The surface that this nanobody covered on its target, a DUF309 domain-containing protein from Pseudomonadota, consisted mostly of helices, with a charged loop alongside. The helices offered a mixture of aromatic, aliphatic and polar side chains, which the binder met with its CDR2 and CDR3 loops. Every structure and outcome described here was computed, and no affinity was measured.

Target sequence: MTNSPEFITQWPTHAYVPGQSERHPEHAFDELTSSVNTTLSVEELSQSMAFRHGLIYLDGGYYWEAHEVFEPIWLVLPNDSLERLFVQGLIQLSNAHLKFKMDRPKASLRLCQMARELITQAEHTTIMGVNRASILQQINELEIRINI

Starting nanobody: QVQLQESGGGLVQPGGSLRLSCAASGFTVSTYLMGWFRQAPGKEREFVAASSELFVSTNYADSVKGRFTISTDNAKNTVYLQMNSLNSGDTAVYYCAASQRFSLMHDTPSRYDYWGQGTQVTVSS

The two are predicted to dock like this:
Amino acid sequence: MTNSPEFITQWPTHAYVPGQSERHPEHAFDELTSSVNTTLSVEELSQSMAFRHGLIYLDGGYYWEAHEVFEPIWLVLPNDSLERLFVQGLIQLSNAHLKFKMDRPKASLRLCQMARELITQAEHTTIMGVNRASILQQINELEIRINI
Amino acid sequence: QVQLQESGGGLVQPGGSLRLSCAASGFTVSTYLMGWFRQAPGKEREFVAASSELFVSTNYADSVKGRFTISTDNAKNTVYLQMNSLNSGDTAVYYCAASQRFSLMHDTPSRYDYWGQGTQVTVSS
């Protein structure tokens, strides 16, 4: 998945949480996203620096940053594809985490519900190298935290 | 084809109110980041307000918080800016903008894909 031995992660300088930390410069993530375009296959997109970093950022608590690098992938995926639904779901899960960190639990819960709907509609066990059930579990865990 | 058309501008006295409308066609406002910006003569275009149903967010520039309210009417595919307690610093051309991206940089004009032609608001004593 993201465990290539030659892969070197480009970490953000910090996790941006609106109202709590400094926002990133407008072009801070262009190096990761500039090669994403409509000529790339789904396989090439799943192996792209942008997608791989999005997964690492989501896992690492860089939720604003995950959204930022996933968005170009989402934009170029074919309309009505399971992959587009899935990546939109990852973006909404990132957003839900971000809202929770911003102390906005109602918004976080709404975004969890949106993410679940999208991920559920992407009806494959593995999508772009990611286990769908693992993402559904992450949504469930966040929803439990919101309701505590 | 995406189009945004602002209306509701005009001349108003200090302390007065106006409601701006932005009628959208070619896309559904509930799936986009929608924003209002303004530009006074000789000044940079500045952020006023934005909302996104997809990101569940509403944001205001500090200078308008408590006085301005952004809202949507999804049945009419229209975004509004209710402006209360207007003062001379609010005089500007007001622009509606839309982003098809799930952009988190709601206050950054380059993140908006579509812009209206603008409507003039003048606050004079």

Residues are numbered sequentially along each chain, not by an antibody scheme. Each step made one replacement in the baseline, the best design up to that point, and compared the two.

## Step 1: position 105

The first step put glutamate in place of Met105, a CDR3 residue that rested against the target's Glu26 and Trp64.

The variant scored below the baseline and was dropped. Glu105 lay against the target's Arg23 and Trp64, but it lost Glu26, as did the binder's Thr108 and Ser110. A negative charge was probably unwelcome so near the target's acidic Glu26 and Glu68.

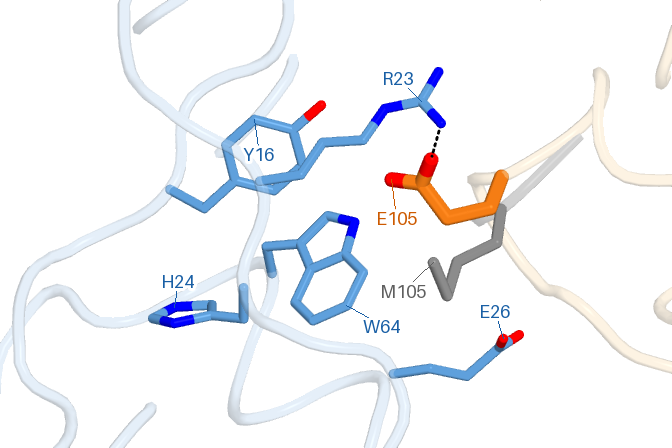
Glutamate in place of Met105 near the target's Arg23, Glu26 and Trp64, with the old side chain gray, the new one orange and target residues blue. Only one of the repeated predictions is pictured each time, with dashes for its possible hydrogen bonds; the text goes by what most predictions agree on, which may be fewer bonds.

## Step 2: position 56

In CDR2, glutamine was tried in place of Val56, which touched the target's Ala107 and Leu111 and hydrogen-bonded through its backbone to the target's Lys99.

This design fell below the baseline. Gln56 kept the nonpolar contacts and gained a hydrogen bond to the target's Arg110, but the backbone bond to Lys99 disappeared. A flexible, polar side chain may have seated the loop less well than a branched hydrocarbon.

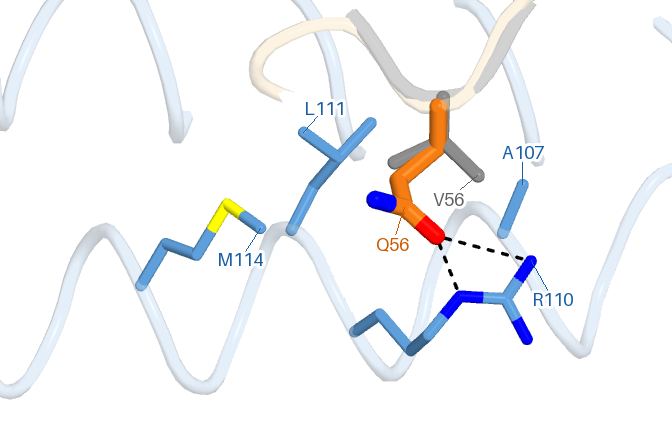
Glutamine in place of Val56, with the target's Ala107, Arg110, Leu111 and Met114.

## Step 3: position 104

Next came isoleucine in place of Leu104, a CDR3 residue lying against the target's Trp64 and His67.

The two designs scored about level, so leucine stayed. Ile104 touched the same pair of target residues. Moving the branch point without changing size or polarity apparently mattered little here.

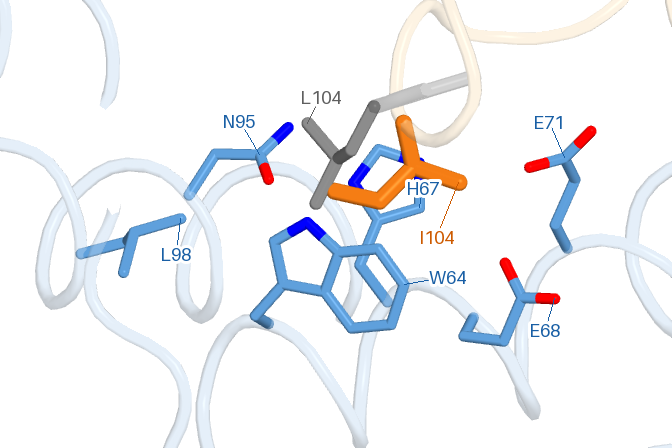
Isoleucine in place of Leu104, beside the target's Trp64, His67 and Glu68.

## Step 4: position 102

Phe102 of CDR3 nestled among the target's His67, Trp74, Gln88 and Ile91, and its backbone hydrogen-bonded to His67. This step put tyrosine in place of Phe102.

The result scored below the baseline and was discarded. Tyr102 still touched His67 but lost the other three residues, and its backbone bond switched to the target's Glu71. The binder's Leu54 and Phe55 picked up contact with Trp74 instead. The added hydroxyl seemed hard to accommodate in this site.

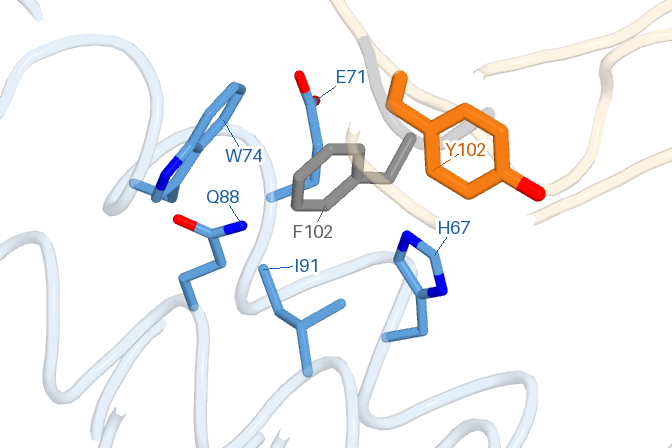
Tyrosine in place of Phe102, among the target's His67, Glu71, Trp74, Gln88 and Ile91.

## Step 5: position 107

Further along CDR3, glutamine was put in place of Asp107, which formed a salt bridge with Arg23 in the target's loop.

The design scored far below the baseline. Gln107 only grazed Arg23, and the binder's Thr108 also lost its hydrogen bond to that arginine. An amide can hydrogen-bond but carries no charge, so the missing ion pair was the likely cause.

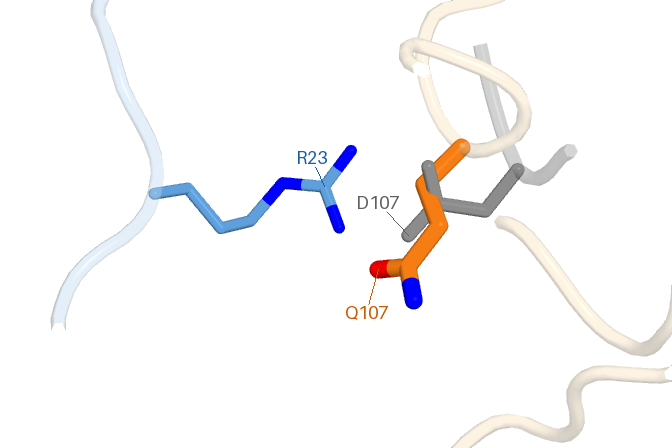
Glutamine in place of Asp107, with the target's Arg23.

## Step 6: position 107

The baseline still paired its Asp107 with the target's Arg23. This step tried the small, polar serine in place of Asp107.

Serine landed far below the baseline too. It hardly reached Arg23, and the binder shifted on the target, with its Val56 losing the backbone bond to the target's Lys99. The salt bridge may therefore have helped position the whole nanobody.

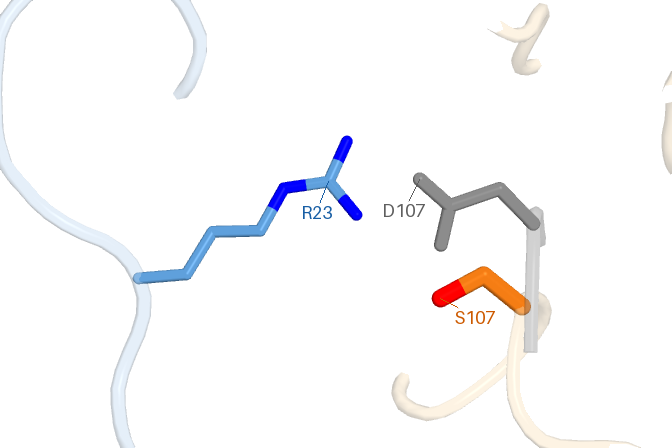
Serine in place of Asp107, with the target's Arg23.

## Step 7: position 107

Alanine in place of Asp107 reduced the side chain that bridged to the target's Arg23 to a methyl group.

The variant scored far below the baseline, and aspartate was kept. No reliable binding arrangement emerged, so its contacts could not be interpreted. Neutral residues of different sizes had now all fared badly, pointing to a need for negative charge.

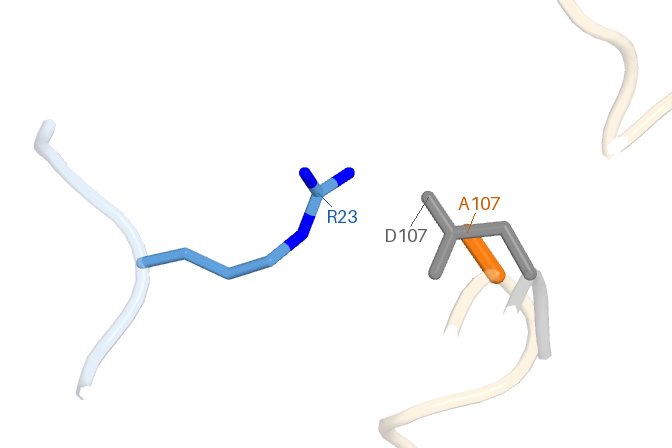
Alanine in place of Asp107, with the target's Arg23.

## Step 8: position 110

Histidine was tried in place of Ser110, a CDR3 residue that hydrogen-bonded to the target's Glu26.

The design scored on a par with the baseline and was not adopted. His110 preserved the hydrogen bond and also leaned against Glu26. The position seemed to have room for a larger donor, though the extra contact brought no evident benefit.

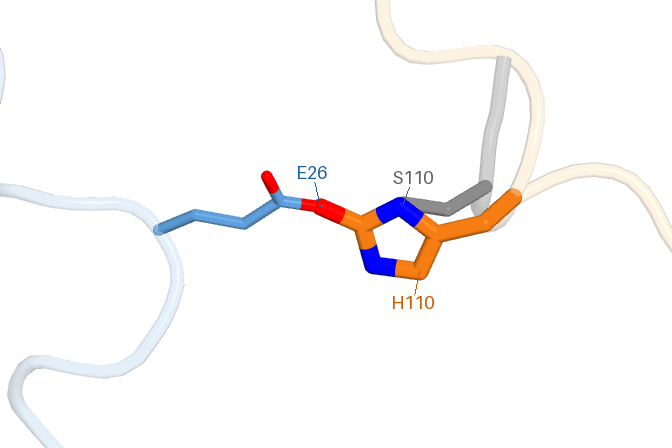
Histidine in place of Ser110, next to the target's Glu26.

## Step 9: position 104

This step put lysine in place of Leu104, which still lay against the target's Trp64 and His67.

Lysine scored below the baseline and was set aside. It kept Trp64, lost His67 and formed no salt bridge with the target's nearby Glu68. The binder's Phe55 also lost contact with the target's Asn95 and Lys99. A long, charged chain probably fitted this spot less well than a compact one.

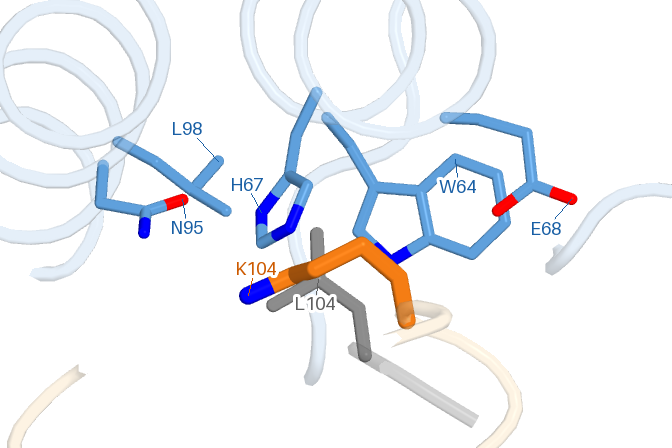
Lysine in place of Leu104, near the target's Trp64, His67 and Glu68.

## Step 10: position 104

The same site, against the target's Trp64 and His67, next received histidine in place of Leu104.

This design scored above the baseline and took over that role. His104 fitted against the target's Trp64, His67 and Glu68 and hydrogen-bonded to each. Its compact ring plausibly combined the close fit of leucine and isoleucine with polar bonds that they could not make and that lysine had not made.

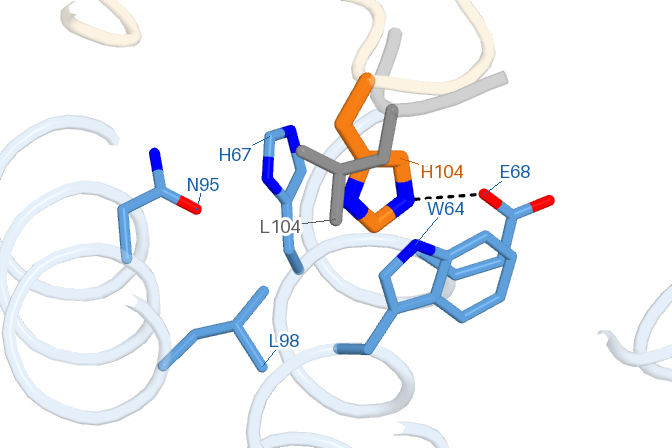
Histidine in place of Leu104, with the target's Trp64, His67 and Glu68.

## Step 11: position 105

With His104 now in the binder, arginine was put in place of Met105, whose contacts were still the target's Glu26 and Trp64.

The replacement lifted the design above the baseline and was carried forward. Arg105 retained both contacts, hydrogen-bonded to the backbone of Glu26 and formed a salt bridge with the target's Glu68. It also came close to the target's like-charged Arg23. Given the opposite result with glutamate, the acidic neighbors probably counted for more than that repulsion.

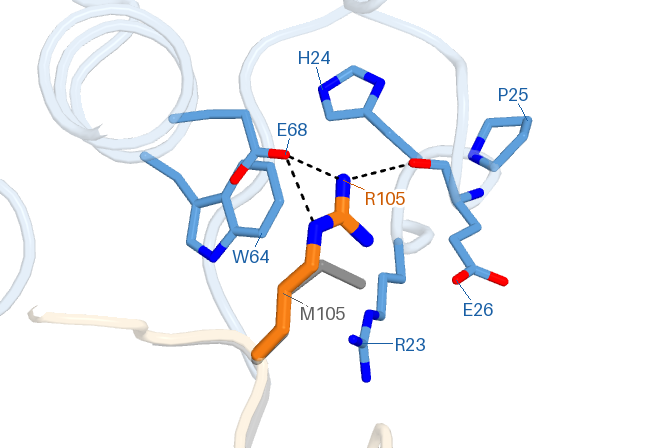
Arginine in place of Met105, among the target's Arg23, Glu26, Trp64 and Glu68.

## Step 12: position 102

In the updated baseline, Phe102 touched the target's Trp74, Gln88, Ile91 and Gln92 and kept its backbone bond to His67. Leucine was tried in place of Phe102.

The variant came out above the baseline and succeeded it. Leu102 held on to the backbone bond, Trp74 and Gln88, while giving up Ile91 and Gln92. The binder's Phe55 gained the target's Ile91 and Asn95, and the binder's Arg101 reached the target's Leu75. A smaller nonpolar side chain may have let its neighbors settle closer.

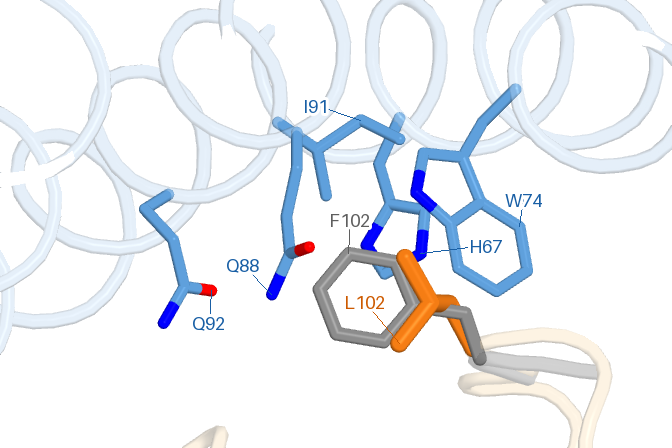
Leucine in place of Phe102, with the target's His67, Trp74, Gln88, Ile91 and Gln92.

## Step 13: position 102

This step put tyrosine in place of Leu102, which touched the target's Trp74 and Gln88 and bonded through its backbone to His67.

The design scored far below the baseline, so leucine remained. Tyr102 kept all those contacts and even added a hydrogen bond to Gln88, but the binder's Phe55 lost the target's Ile91 and Gln92. The bulkier ring probably crowded Phe55, at a cost the new bond did not repay.

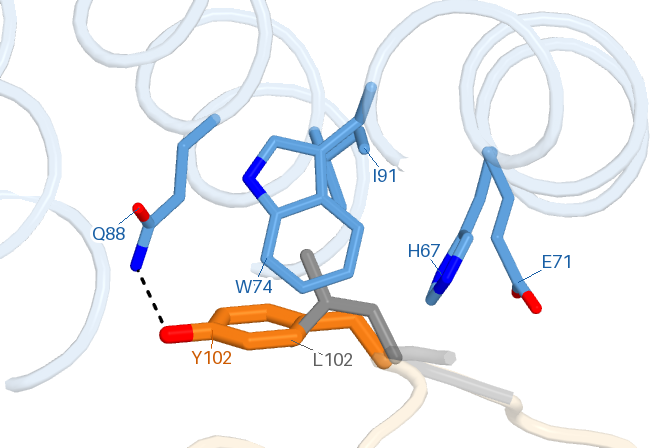
Tyrosine in place of Leu102, among the target's His67, Trp74, Gln88 and Ile91.

## Step 14: position 108

Valine in place of Thr108 swapped a hydroxyl for a methyl group on a CDR3 residue that rested against the target's Glu26.

The variant scored about even with the baseline, which kept its threonine. Val108 only brushed the target's Arg23 and Glu26, suggesting that neither the hydroxyl nor close contact contributed much at this stage.

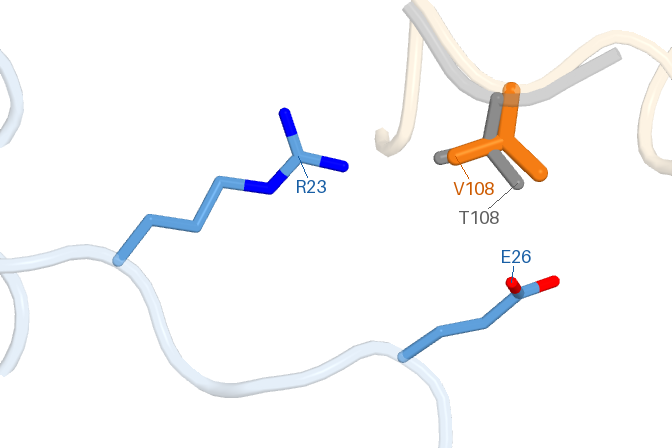
Valine in place of Thr108, near the target's Arg23 and Glu26.

## Step 15: position 55

Back in CDR2, serine was put in place of Phe55, whose ring lay across the target's His67, Ile91, Gln92 and Asn95.

That left the design below the baseline, and phenylalanine stayed. Ser55 made only glancing contact with the target's Asn95, Lys99 and Leu111. The binder's Leu102 picked up Ile91, but its Thr108 and Ser110 lost the target's Glu26. Serine was probably too small to cover the surface the ring had occupied.

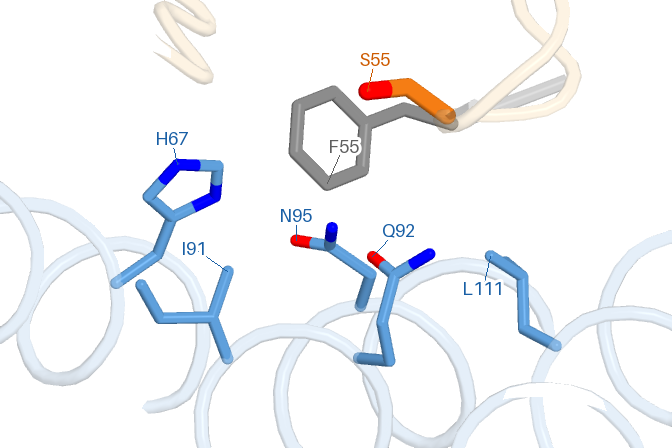
Serine in place of Phe55, with the target's His67, Ile91, Gln92, Asn95 and Leu111.

## Step 16: position 56

Isoleucine was tried in place of Val56, which still touched the target's Ala107 and Leu111 and made its backbone bond to Lys99.

The variant roughly matched the baseline and was not taken up. Ile56 kept those interactions, reached the target's Arg110 and added a backbone bond to the target's Arg104. Unlike glutamine, it preserved valine's branched, nonpolar character, which may explain why it was tolerated.

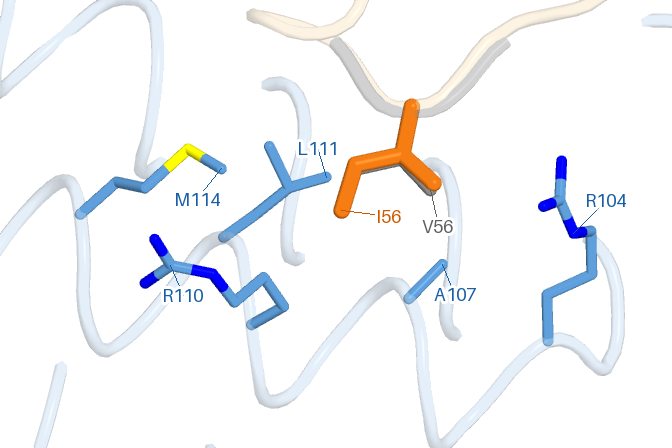
Isoleucine in place of Val56, beside the target's Arg104, Ala107, Arg110 and Leu111.

## Step 17: position 103

This step put tyrosine in place of Ser103, a CDR3 residue with only slight contact to the target's Glu71.

The design scored far below the baseline and was dropped. Tyr103 itself scarcely touched Glu71, so its own contacts did not explain the result. However, the binder's Leu102 lost its backbone bond to the target's His67, and the binder's Arg105 no longer lay against the target's Glu68. The large ring may have distorted CDR3, despite new salt bridges from the binder's Arg105 and Arg111 to the target's Glu26.

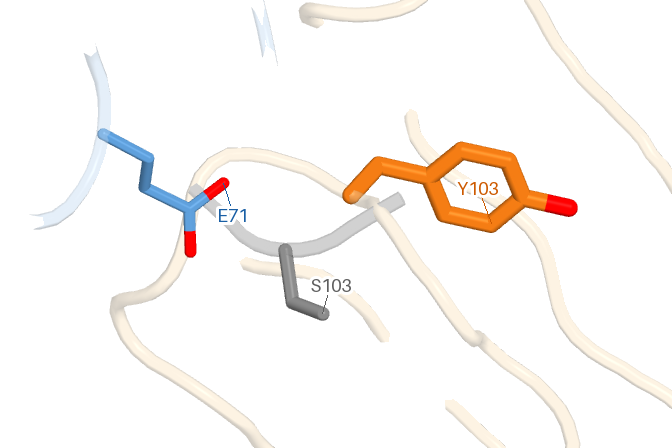
Tyrosine in place of Ser103, with the target's Glu71.

## The resulting design

The best design came from step 12 and carried leucine in place of Phe102, histidine in place of Leu104 and arginine in place of Met105. It scored far above the starting nanobody, and its interface was predicted with confidence.

Final nanobody: QVQLQESGGGLVQPGGSLRLSCAASGFTVSTYLMGWFRQAPGKEREFVAASSELFVSTNYADSVKGRFTISTDNAKNTVYLQMNSLNSGDTAVYYCAASQRLSHRHDTPSRYDYWGQGTQVTVSS

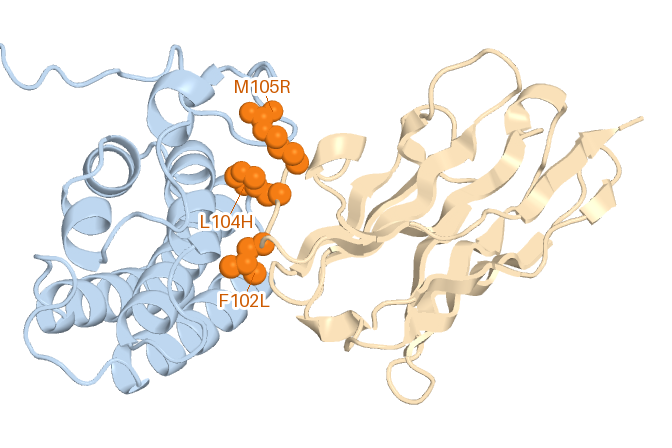
The final complex, with the target pale blue, the binder pale orange and the side chains that differ from the start as orange spheres.

## What the predictions favored

Against the target's charged residues, the predictions favored complementary partners in CDR3: Asp107 for the target's Arg23, and Arg105 alongside Arg111 for the target's Glu68. They preferred a compact polar ring, His104, against the target's Trp64, His67 and Glu68.

Elsewhere on the helices, they favored well-fitted nonpolar side chains. The binder's Leu102 met the target's Trp74 and Gln88, leaving the target's Ile91 to the binder's Phe55. Valine or isoleucine suited binder position 56, against the target's Ala107 and Leu111. Backbone hydrogen bonds from binder positions 54, 56 and 102 to the target's Gln92, Lys99 and His67, respectively, completed the modelled interface, while positions 108 and 110 tolerated the replacements tried.

The computed outcomes argued most strongly against removing the charge at binder position 107 or placing tyrosine at 102 or 103. They also disfavored glutamate at 105, lysine at 104, glutamine at 56 and serine at 55. An added hydrogen bond was not enough to improve predicted binding when it came at the expense of neighboring contacts.